# Reading a nanobody interface on the toxin RelE

The binder covers a surface of the toxin RelE, from Erysipelotrichales, where a strand lies beside helices and hydrophobic side chains mingle with charged ones. The binder is a nanobody with three binding loops, CDR1 to CDR3, and residues are numbered sequentially along each chain. Every structure and outcome here is computed, and nothing was measured.

Target: MNWDYVLTEEAKKDFKKMDGTQKQIVLAMLEKLRINPLPKFKGGYGIPLGNDTTTGNLSTYLKLKARGFGIRIVYELIEEDGISKVIVIGMREDKKVYKQAVKRIRQQKAD

Starting design: QVQLQESGGGLVQPGGSLRLSCAASGTIKEILALGWYRQAPGKERELVASIFPNGDPNYAESVEGRFTISRDNVKNTLYLQMNSLKPEDTAMYYCRDLFDGSWGQGTQVTVSS

Backbone model:
């Protein structure tokens, strides 16, 4: 399976706000989505998300983490198309990145 | 939608130089974040160099110091200056829109004596 990724308009804005070091780390994380975006239990890099009553339902979504740098990427794996759709790129503040993801997903589906 | 077209590939001897170009056209609403990838036979595509809208470059370790990425925002053209070429640099080189995932068709670079 050939994998690729795309960023939502909001995720592009997240990236643009980062400093040069953070941008380099994010690019390396995004390349993992081109290599293998599957959940870790299937041999990929993705960490499955779940339904949390304080943040919302992300059970069909995954994340990447850059340990030591505090960066998170939340994405939807559209496995049929081989595409990871990047929803949020953010810093690990308590649940903020996941609340952002839920909000953006709801807005996309309402369109 | 952005369309990308690479040019400038060819056959060159080890130690030589080439300059690749990637022309961006179509609906361009903002300055693009662009990157060069390469794919050697039997290998996966790998990111070689990227350049952000503010002009900040990024390079793979294997090419740092030898390759220089640049952009002309007036012409919407991305360049890759490749110096001190090695046989290991032989690959099809692709330009990509880092945000929207658009790819060019590729240009072949062959480094051989």
């Amino acid at each position: 399976m050939n994998w690729d990724y795309v960023l939502t308009e909001e995720a592009k804005k997240d990236f643009k706000k980062m400093d040069g070091t953070q941008k380099q780390i994010v690019l390396a994380m995004l390349e993992k989505l081109r290599i293998n975006p599957l959940p870790k239990f299937k041999g990929g890099y993705g960490i499955p998300l779940g339904n949390d009553t304080t943040t919302g339902n992300l059970s069909t979504y995954l994340k990447l983490k850059a340990r030591g740098f505090g960066i998170r990427i939340v994405y939807e794996l559209i496995e049929e198309d081989g595409i990871s759709k990047v929803i949020v790129i953010g810093m690990r503040e308590d649940k903020k990145v996941y609340k952002q993801a839920v909000k953006r997903i709801r807005q996309q589906k309402a369109d | 939608q952005v369309q990308l077209q690479e040019s400038g590939g060819g056959l060159v001897q080890p130690g030589g130089s080439l300059r690749l170009s990637c022309a961006a056209s179509g609906t361009i609403k903002e300055i693009l974040a662009l990157g060069w990838y390469r794919q050697a036979p039997g290998k996966e595509r790998e990111l070689v160099a990227s350049i952000f809208p503010n002009g900040d470059p990024n390079y793979a370790e294997s090419v740092e110091g030898r390759f220089t990425i640049s952009r002309d925002n007036v012409k919407n053209t991305l360049y890759l200056q490749m110096n001190s070429l090695k046989p290991e640099d032989t690959a099809m080189y692709y330009c990509r829109d880092l945000f929207d995932g658009s790819w060019g068709q590729g240009t072949q670079v062959t480094v051989s004596s």

Each step changes the binder and is compared with the running best, initially the starting design.

## CDR3 and the surrounding surface

Q: Binder R96 forms a salt bridge with target D4 and hydrogen-bonds to Y5. Binder F99 rests against target L7, K12 and F15, with a backbone hydrogen bond to L7. Is binding lost with R96S and F99L?

A: Yes, predicted binding declines sharply, and the variant cannot be placed reliably. Serine lacks arginine's reach and charge, a plausible cause, though this step cannot separate the two changes.

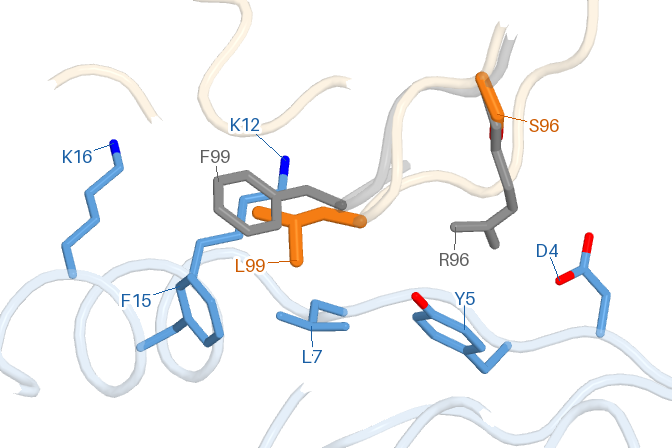
R96S and F99L overlaid on the earlier pose near target D4, Y5, L7 and F15, with old side chains gray, new ones orange and target residues blue. Only one of the repeated predictions is pictured each time, with dashes for its possible hydrogen bonds; the text goes by what most predictions agree on, which may be fewer bonds.

Q: Binder L98, in CDR3, only grazes target Y5 and L27. True or false: the L98D variant would outperform the running best.

A: False, it is predicted to underperform badly, with no dependable binding position. Putting a charge beside these hydrophobic residues is probably costly, however light the original contact.

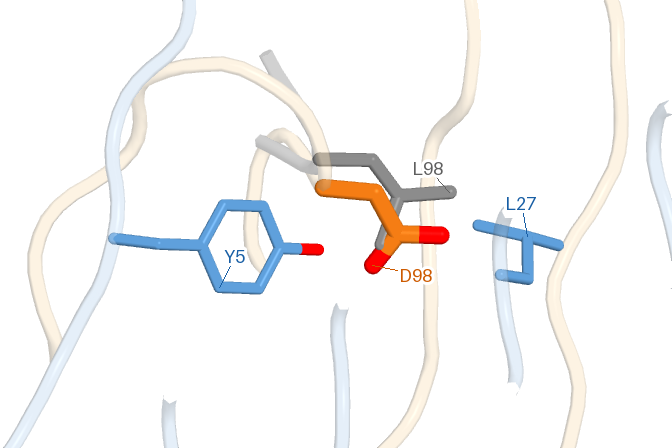
L98D overlaid on the earlier pose beside target Y5 and L27.

Q: Binder F52, in CDR2, leans on target F15, K23 and L27, while F99 meets L7, K12 and F15. Evaluate F52H with F99L: better binder, worse binder, or equivalent?

A: A much worse binder in the prediction, and its placement is uncertain. Both changes remove a phenyl ring from around target F15, which may leave that patch poorly covered.

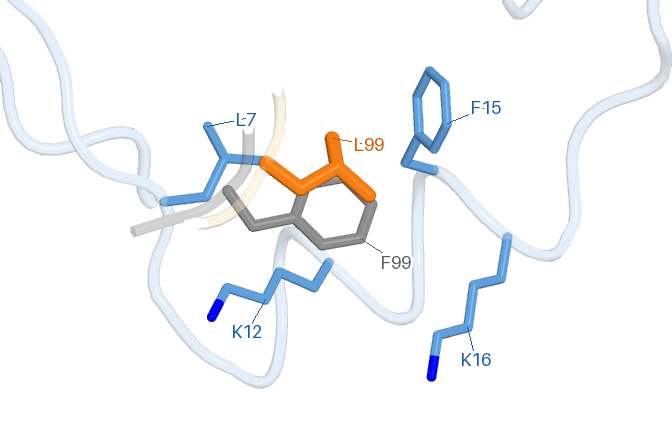
F99L near target L7, K12, F15 and K16.

Q: Binder R96 pairs with target D4, and binder D100 forms a salt bridge with target K12. How do R96K and D100M alter recognition of the target?

A: Predicted recognition worsens greatly, and no convincing complex emerges. Lysine keeps the charge but lacks arginine's flat, hydrogen-bonding tip. That may matter, although D100M could also contribute.

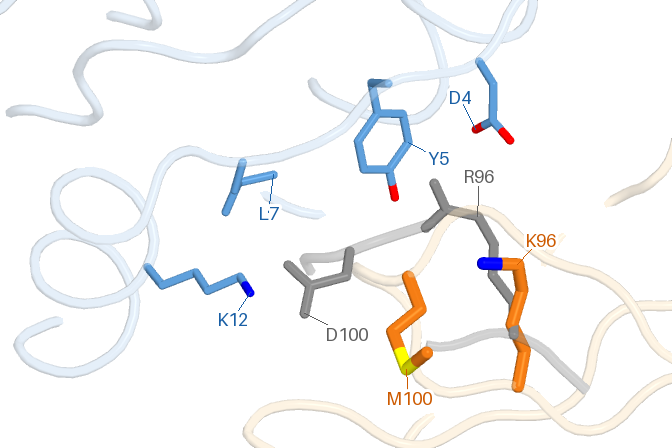
R96K and D100M near target D4, Y5, L7 and K12.

Q: Binder R96 holds target D4 and Y5, and F99 covers target L7, K12 and F15. Is binding preserved with R96L and F99K?

A: No, modelled binding is greatly reduced, with no settled arrangement. Leucine cannot form the salt bridge, and lysine would bring a positive charge to a hydrophobic patch beside target K12. Either could be responsible.

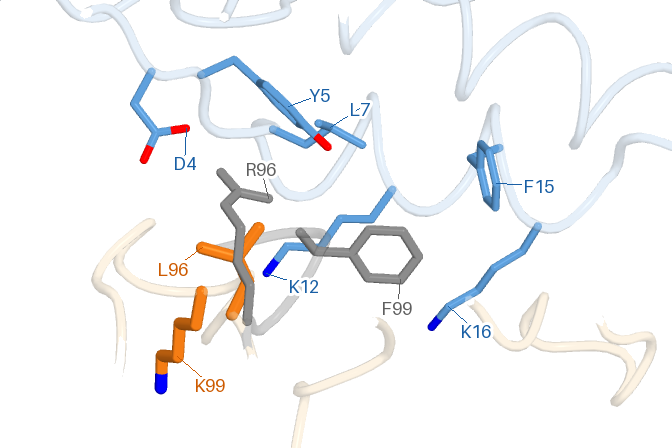
R96L and F99K overlaid on the earlier pose near target D4, Y5, K12 and F15.

Q: Binder R96 and F99 still span the target from D4 to F15. If R96G and F99T were made, would binding suffer?

A: Yes, binding is expected to suffer severely, and the binder's position is unresolved. Both replacements are much smaller, so they probably leave gaps against the target.

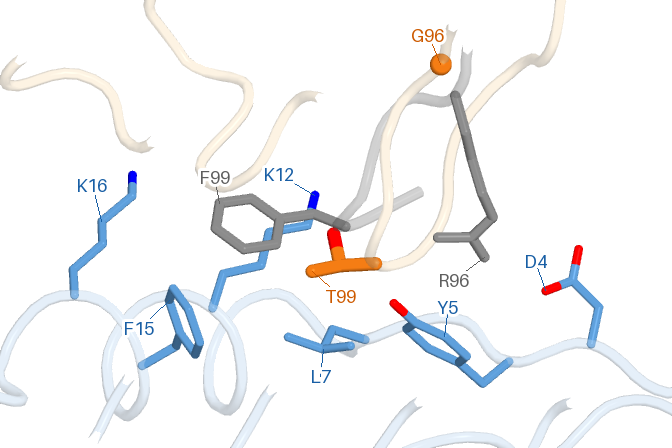
R96G and F99T overlaid on the earlier pose near target D4, Y5, L7 and F15.

Q: Binder D100 makes a salt bridge with target K12. Is binding lost with D100G?

A: No, predicted binding improves, and D100G joins the running best. Glycine only brushes target V6 and K12, so the contacts do not explain the gain. Its backbone freedom may help CDR3 settle.

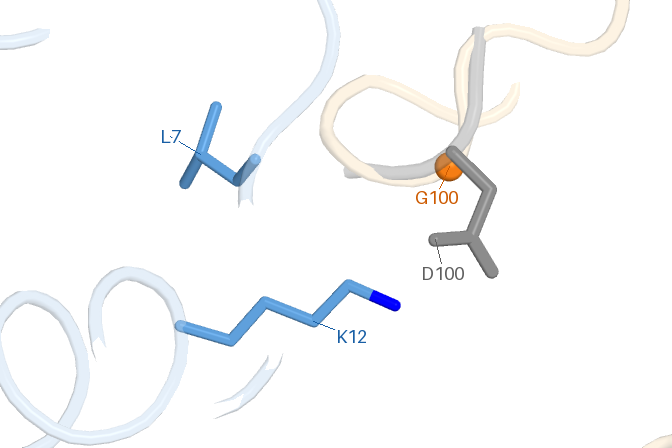
D100G near target L7 and K12.

Q: Binder F99 nestles against target L7, K12 and F15. True or false: the F99Y variant would outperform the running best.

A: False, it is predicted to fall far short, with no trustworthy placement. Tyrosine adds only a hydroxyl, which suggests that this site has little room or no partner for a polar tip.

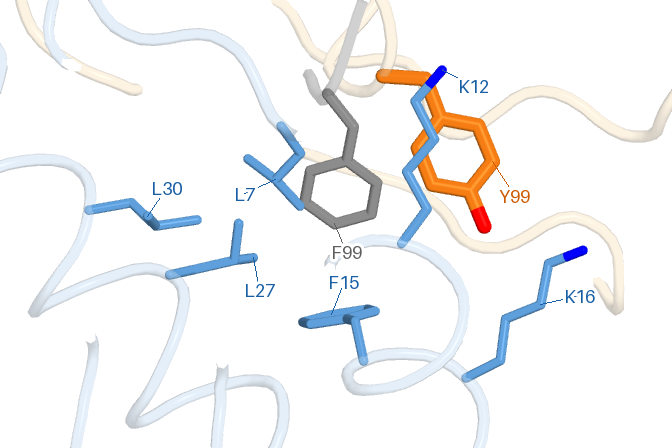
F99Y overlaid on the earlier pose near target L7, F15, L27 and L30.

Q: Binder F99 contacts target L7, K12 and F15, and G101 skims D4, Y5 and V6. Evaluate F99S with G101H: better, worse, or equivalent?

A: A far worse binder by prediction, with no reliable complex. Serine likely leaves the hydrophobic patch unfilled, while histidine may crowd the target strand.

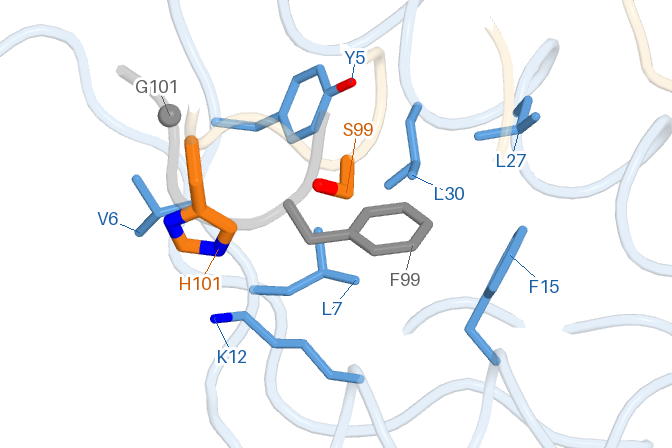
F99S and G101H near target Y5, V6, L7 and F15.

## CDR1 and CDR3 along the helices and strand

Q: Binder A33, in CDR1, has no lasting target contact, while F99 lies against target L7, K12 and F15. How do A33V and F99L alter recognition?

A: Predicted recognition improves, and both changes are carried forward. V33 reaches target F15 and L27, and L99 keeps the old contacts, including the backbone bond to L7. Binder L32 now meets target K16, F52 leaves target F15, and R96 sits near the like charge of target R34.

Valine may fill space that the smaller leucine leaves, though neither change is tested alone. F99L also appeared in two unfavorable pairs, so its effect seems to depend on the surrounding residues.

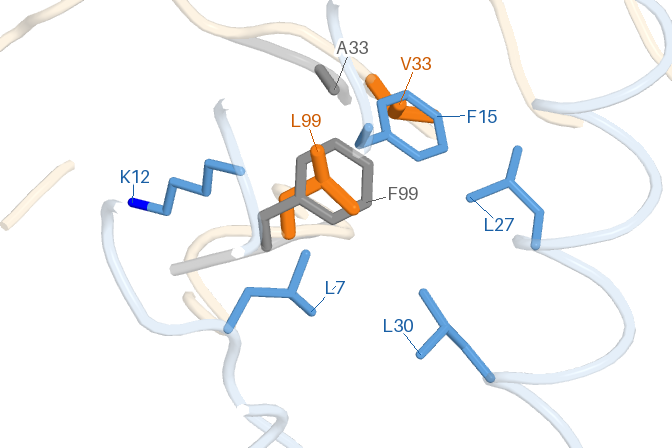
A33V and F99L near target L7, F15, L27 and L30.

Q: Binder G101 lightly touches target D4 and Y5. Is binding preserved in the G101T variant?

A: No, computed binding is reduced. T101 presses against target V6, and binder L98 gains contact with L27. However, binder R96 loses its hydrogen bond to target Y5, and L99 loses its backbone bond to L7 and its contact with K12. The added side chain probably nudges CDR3 out of position.

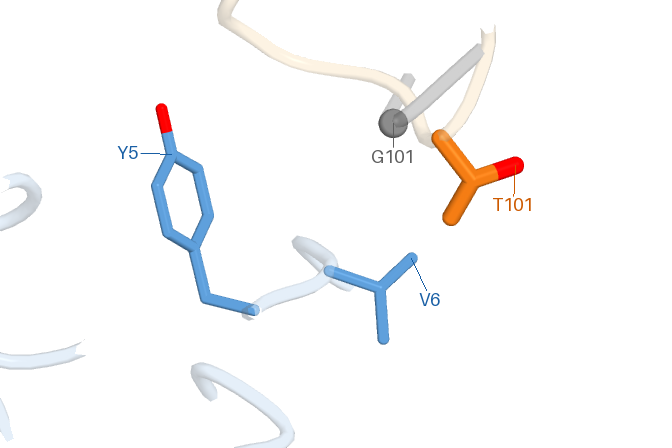
G101T beside target Y5 and V6.

Q: Binder E30, in CDR1, forms a salt bridge with target K16 in the starting design but has no persistent contact in the running best. If E30D were made, would binding suffer?

A: Yes, binding is predicted to suffer. D30 makes no persistent contact either, so the contacts leave this unexplained. The shorter acid may have more trouble reaching target K16.

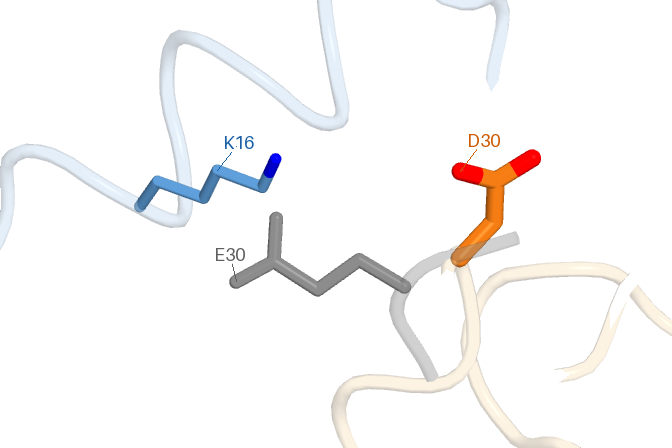
E30D near target K16.

Q: Binder L32 rests on target F15 and K16, and L98 makes a backbone hydrogen bond with target Y5. Is binding lost with L32S and L98I?

A: Yes, predicted binding declines steeply. S32 has no regular contact, I98 only grazes target Y5 and L27, and binder L99 loses its backbone bond to L7. Lost hydrophobic cover and a disturbed CDR3 backbone are both plausible causes.

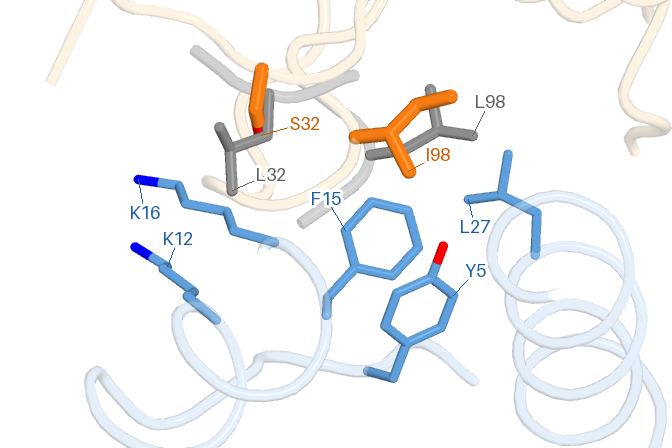
L32S and L98I near target Y5, F15, K16 and L27.

## CDR2 and the neighbouring loops

Q: Binder P53, in CDR2, makes no sustained contact with the target. True or false: the P53S variant would outperform the running best.

A: True, it is predicted to outperform it, and P53S is kept. Serine makes no sustained contact either, so the cause is unclear. Removing proline's constraint may let the loop relax.

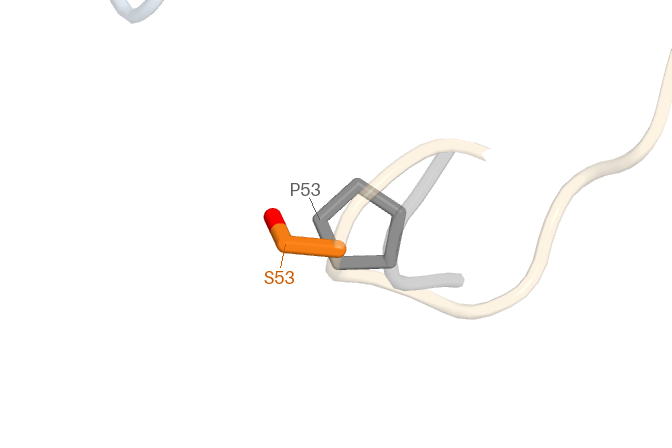
P53S, with no target residue close enough to be drawn.

Q: Binder R96 pairs with target D4, hydrogen-bonds to and lies against Y5, and sits near positively charged R34. Evaluate R96F: better, worse, or equivalent?

A: A much worse binder in the model, with no credible placement. Phenylalanine removes the possible repulsion from target R34 but offers neither a salt bridge nor a side-chain hydrogen bond. This lone change suggests that arginine's polar contacts outweigh the repulsion.

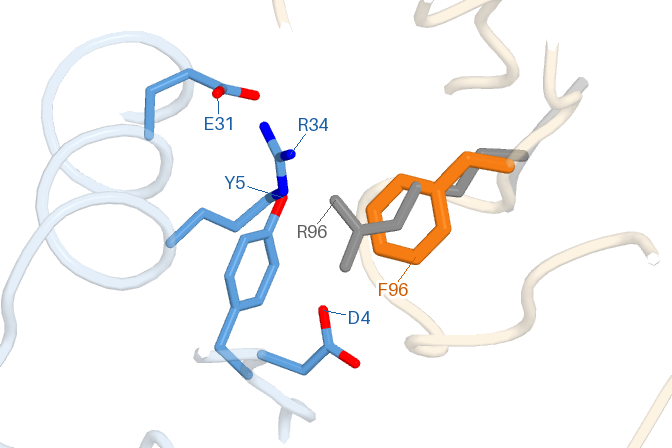
R96F near target D4, Y5, E31 and R34.

Q: Binder L99 touches target L7, K12 and F15 and bonds to the L7 backbone, while G101 brushes D4 and Y5. How do L99I and G101F alter recognition?

A: Predicted recognition worsens. I99 keeps the side-chain contacts but not the backbone bond, and F101 spreads over target D4, Y5, V6 and I83. Binder R96 loses its hydrogen bond to target Y5, as it did with G101T. That hints at bulk at position 101 as the problem, despite the extra contact.

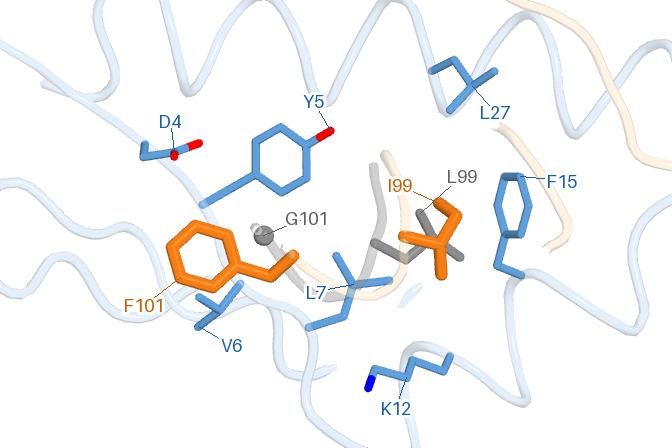
L99I and G101F near target D4, Y5, V6, L7 and F15.

Q: Binder L32 lies against target K12, F15 and K16, and R96 engages D4 and Y5. Is binding preserved with L32Y and R96Y?

A: No, predicted binding is drastically reduced, and the complex is poorly defined. Losing arginine could be enough, given R96F, so this says little about tyrosine at position 32.

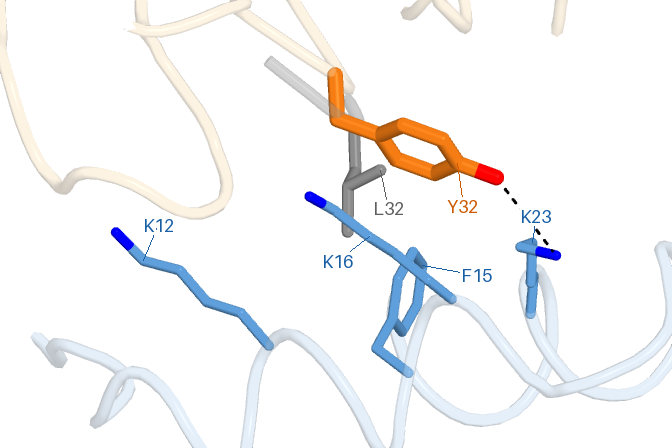
L32Y near target K12, F15, K16 and K23.

Q: Binder F52 now contacts target K23, Q24 and L27. Binder L99 meets target L7, K12 and F15 and bonds to the L7 backbone. If F52Q and L99I were made, would binding suffer?

A: No, predicted binding actually improves, and both changes are kept. Q52 hydrogen-bonds to the backbone of target G20 and stays against K23. I99 retains the side-chain contacts without the backbone bond, and binder framework residue L47 gains contact with target E31. Glutamine may suit this polar edge now that V33 covers target F15 and L27, but neither change can be credited alone.

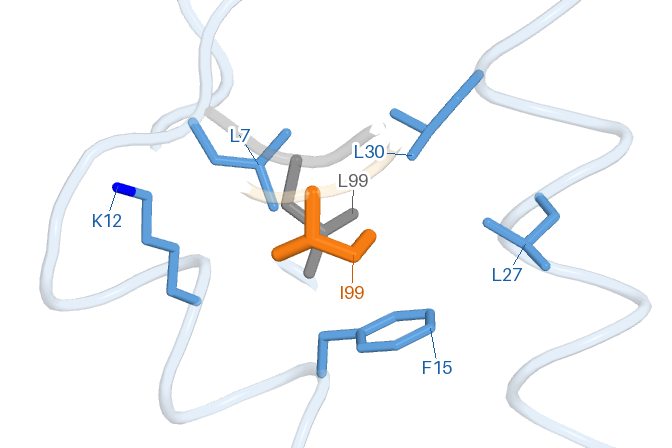
L99I near target L7, K12, F15, L27 and L30.

## The whole interface

The overall best design carries A33V, F52Q, P53S, F99I and D100G. It is predicted to bind far better than the starting design, and its interface is modelled with confidence.

Final design: QVQLQESGGGLVQPGGSLRLSCAASGTIKEILVLGWYRQAPGKERELVASIQSNGDPNYAESVEGRFTISRDNVKNTLYLQMNSLKPEDTAMYYCRDLIGGSWGQGTQVTVSS

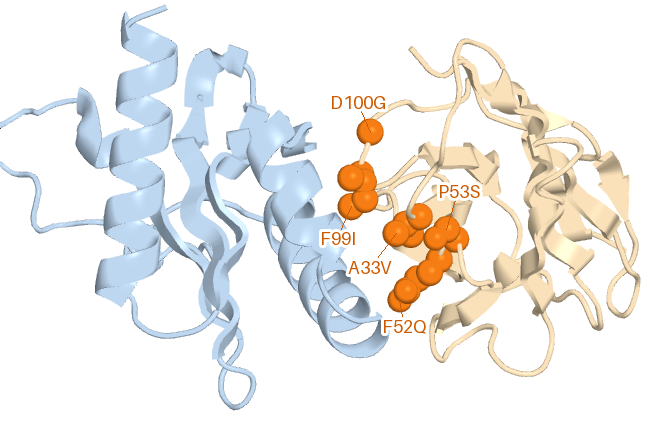
The final complex, with the target pale blue, the binder pale orange and side chains that differ from the start as orange spheres.

## What this target wants from a binder

The predictions favor arginine at binder position 96, facing target D4 and Y5. Every variant replacing it fares far worse, though only R96F tests it alone. They also favor hydrophobic cover over target L7, F15 and L27, supplied by binder L32, V33, L98 and I99. Position 99 accommodates phenylalanine, leucine or isoleucine, depending on its neighbours, and its backbone bond to L7 appears dispensable.

Around this core, the favored design sets binder E30 against target K16 and Q52 against G20 and K23. Framework residues Y37, R45, L47 and W103 engage target E31, R34 and D4, but no step tests them. The predictions also prefer glycine at binder positions 100 and 101 and serine over proline at 53.

They argue against aspartate at binder positions 30 and 98, polar or charged side chains at 99, and added bulk at 101, where new contacts come with the loss of existing hydrogen bonds.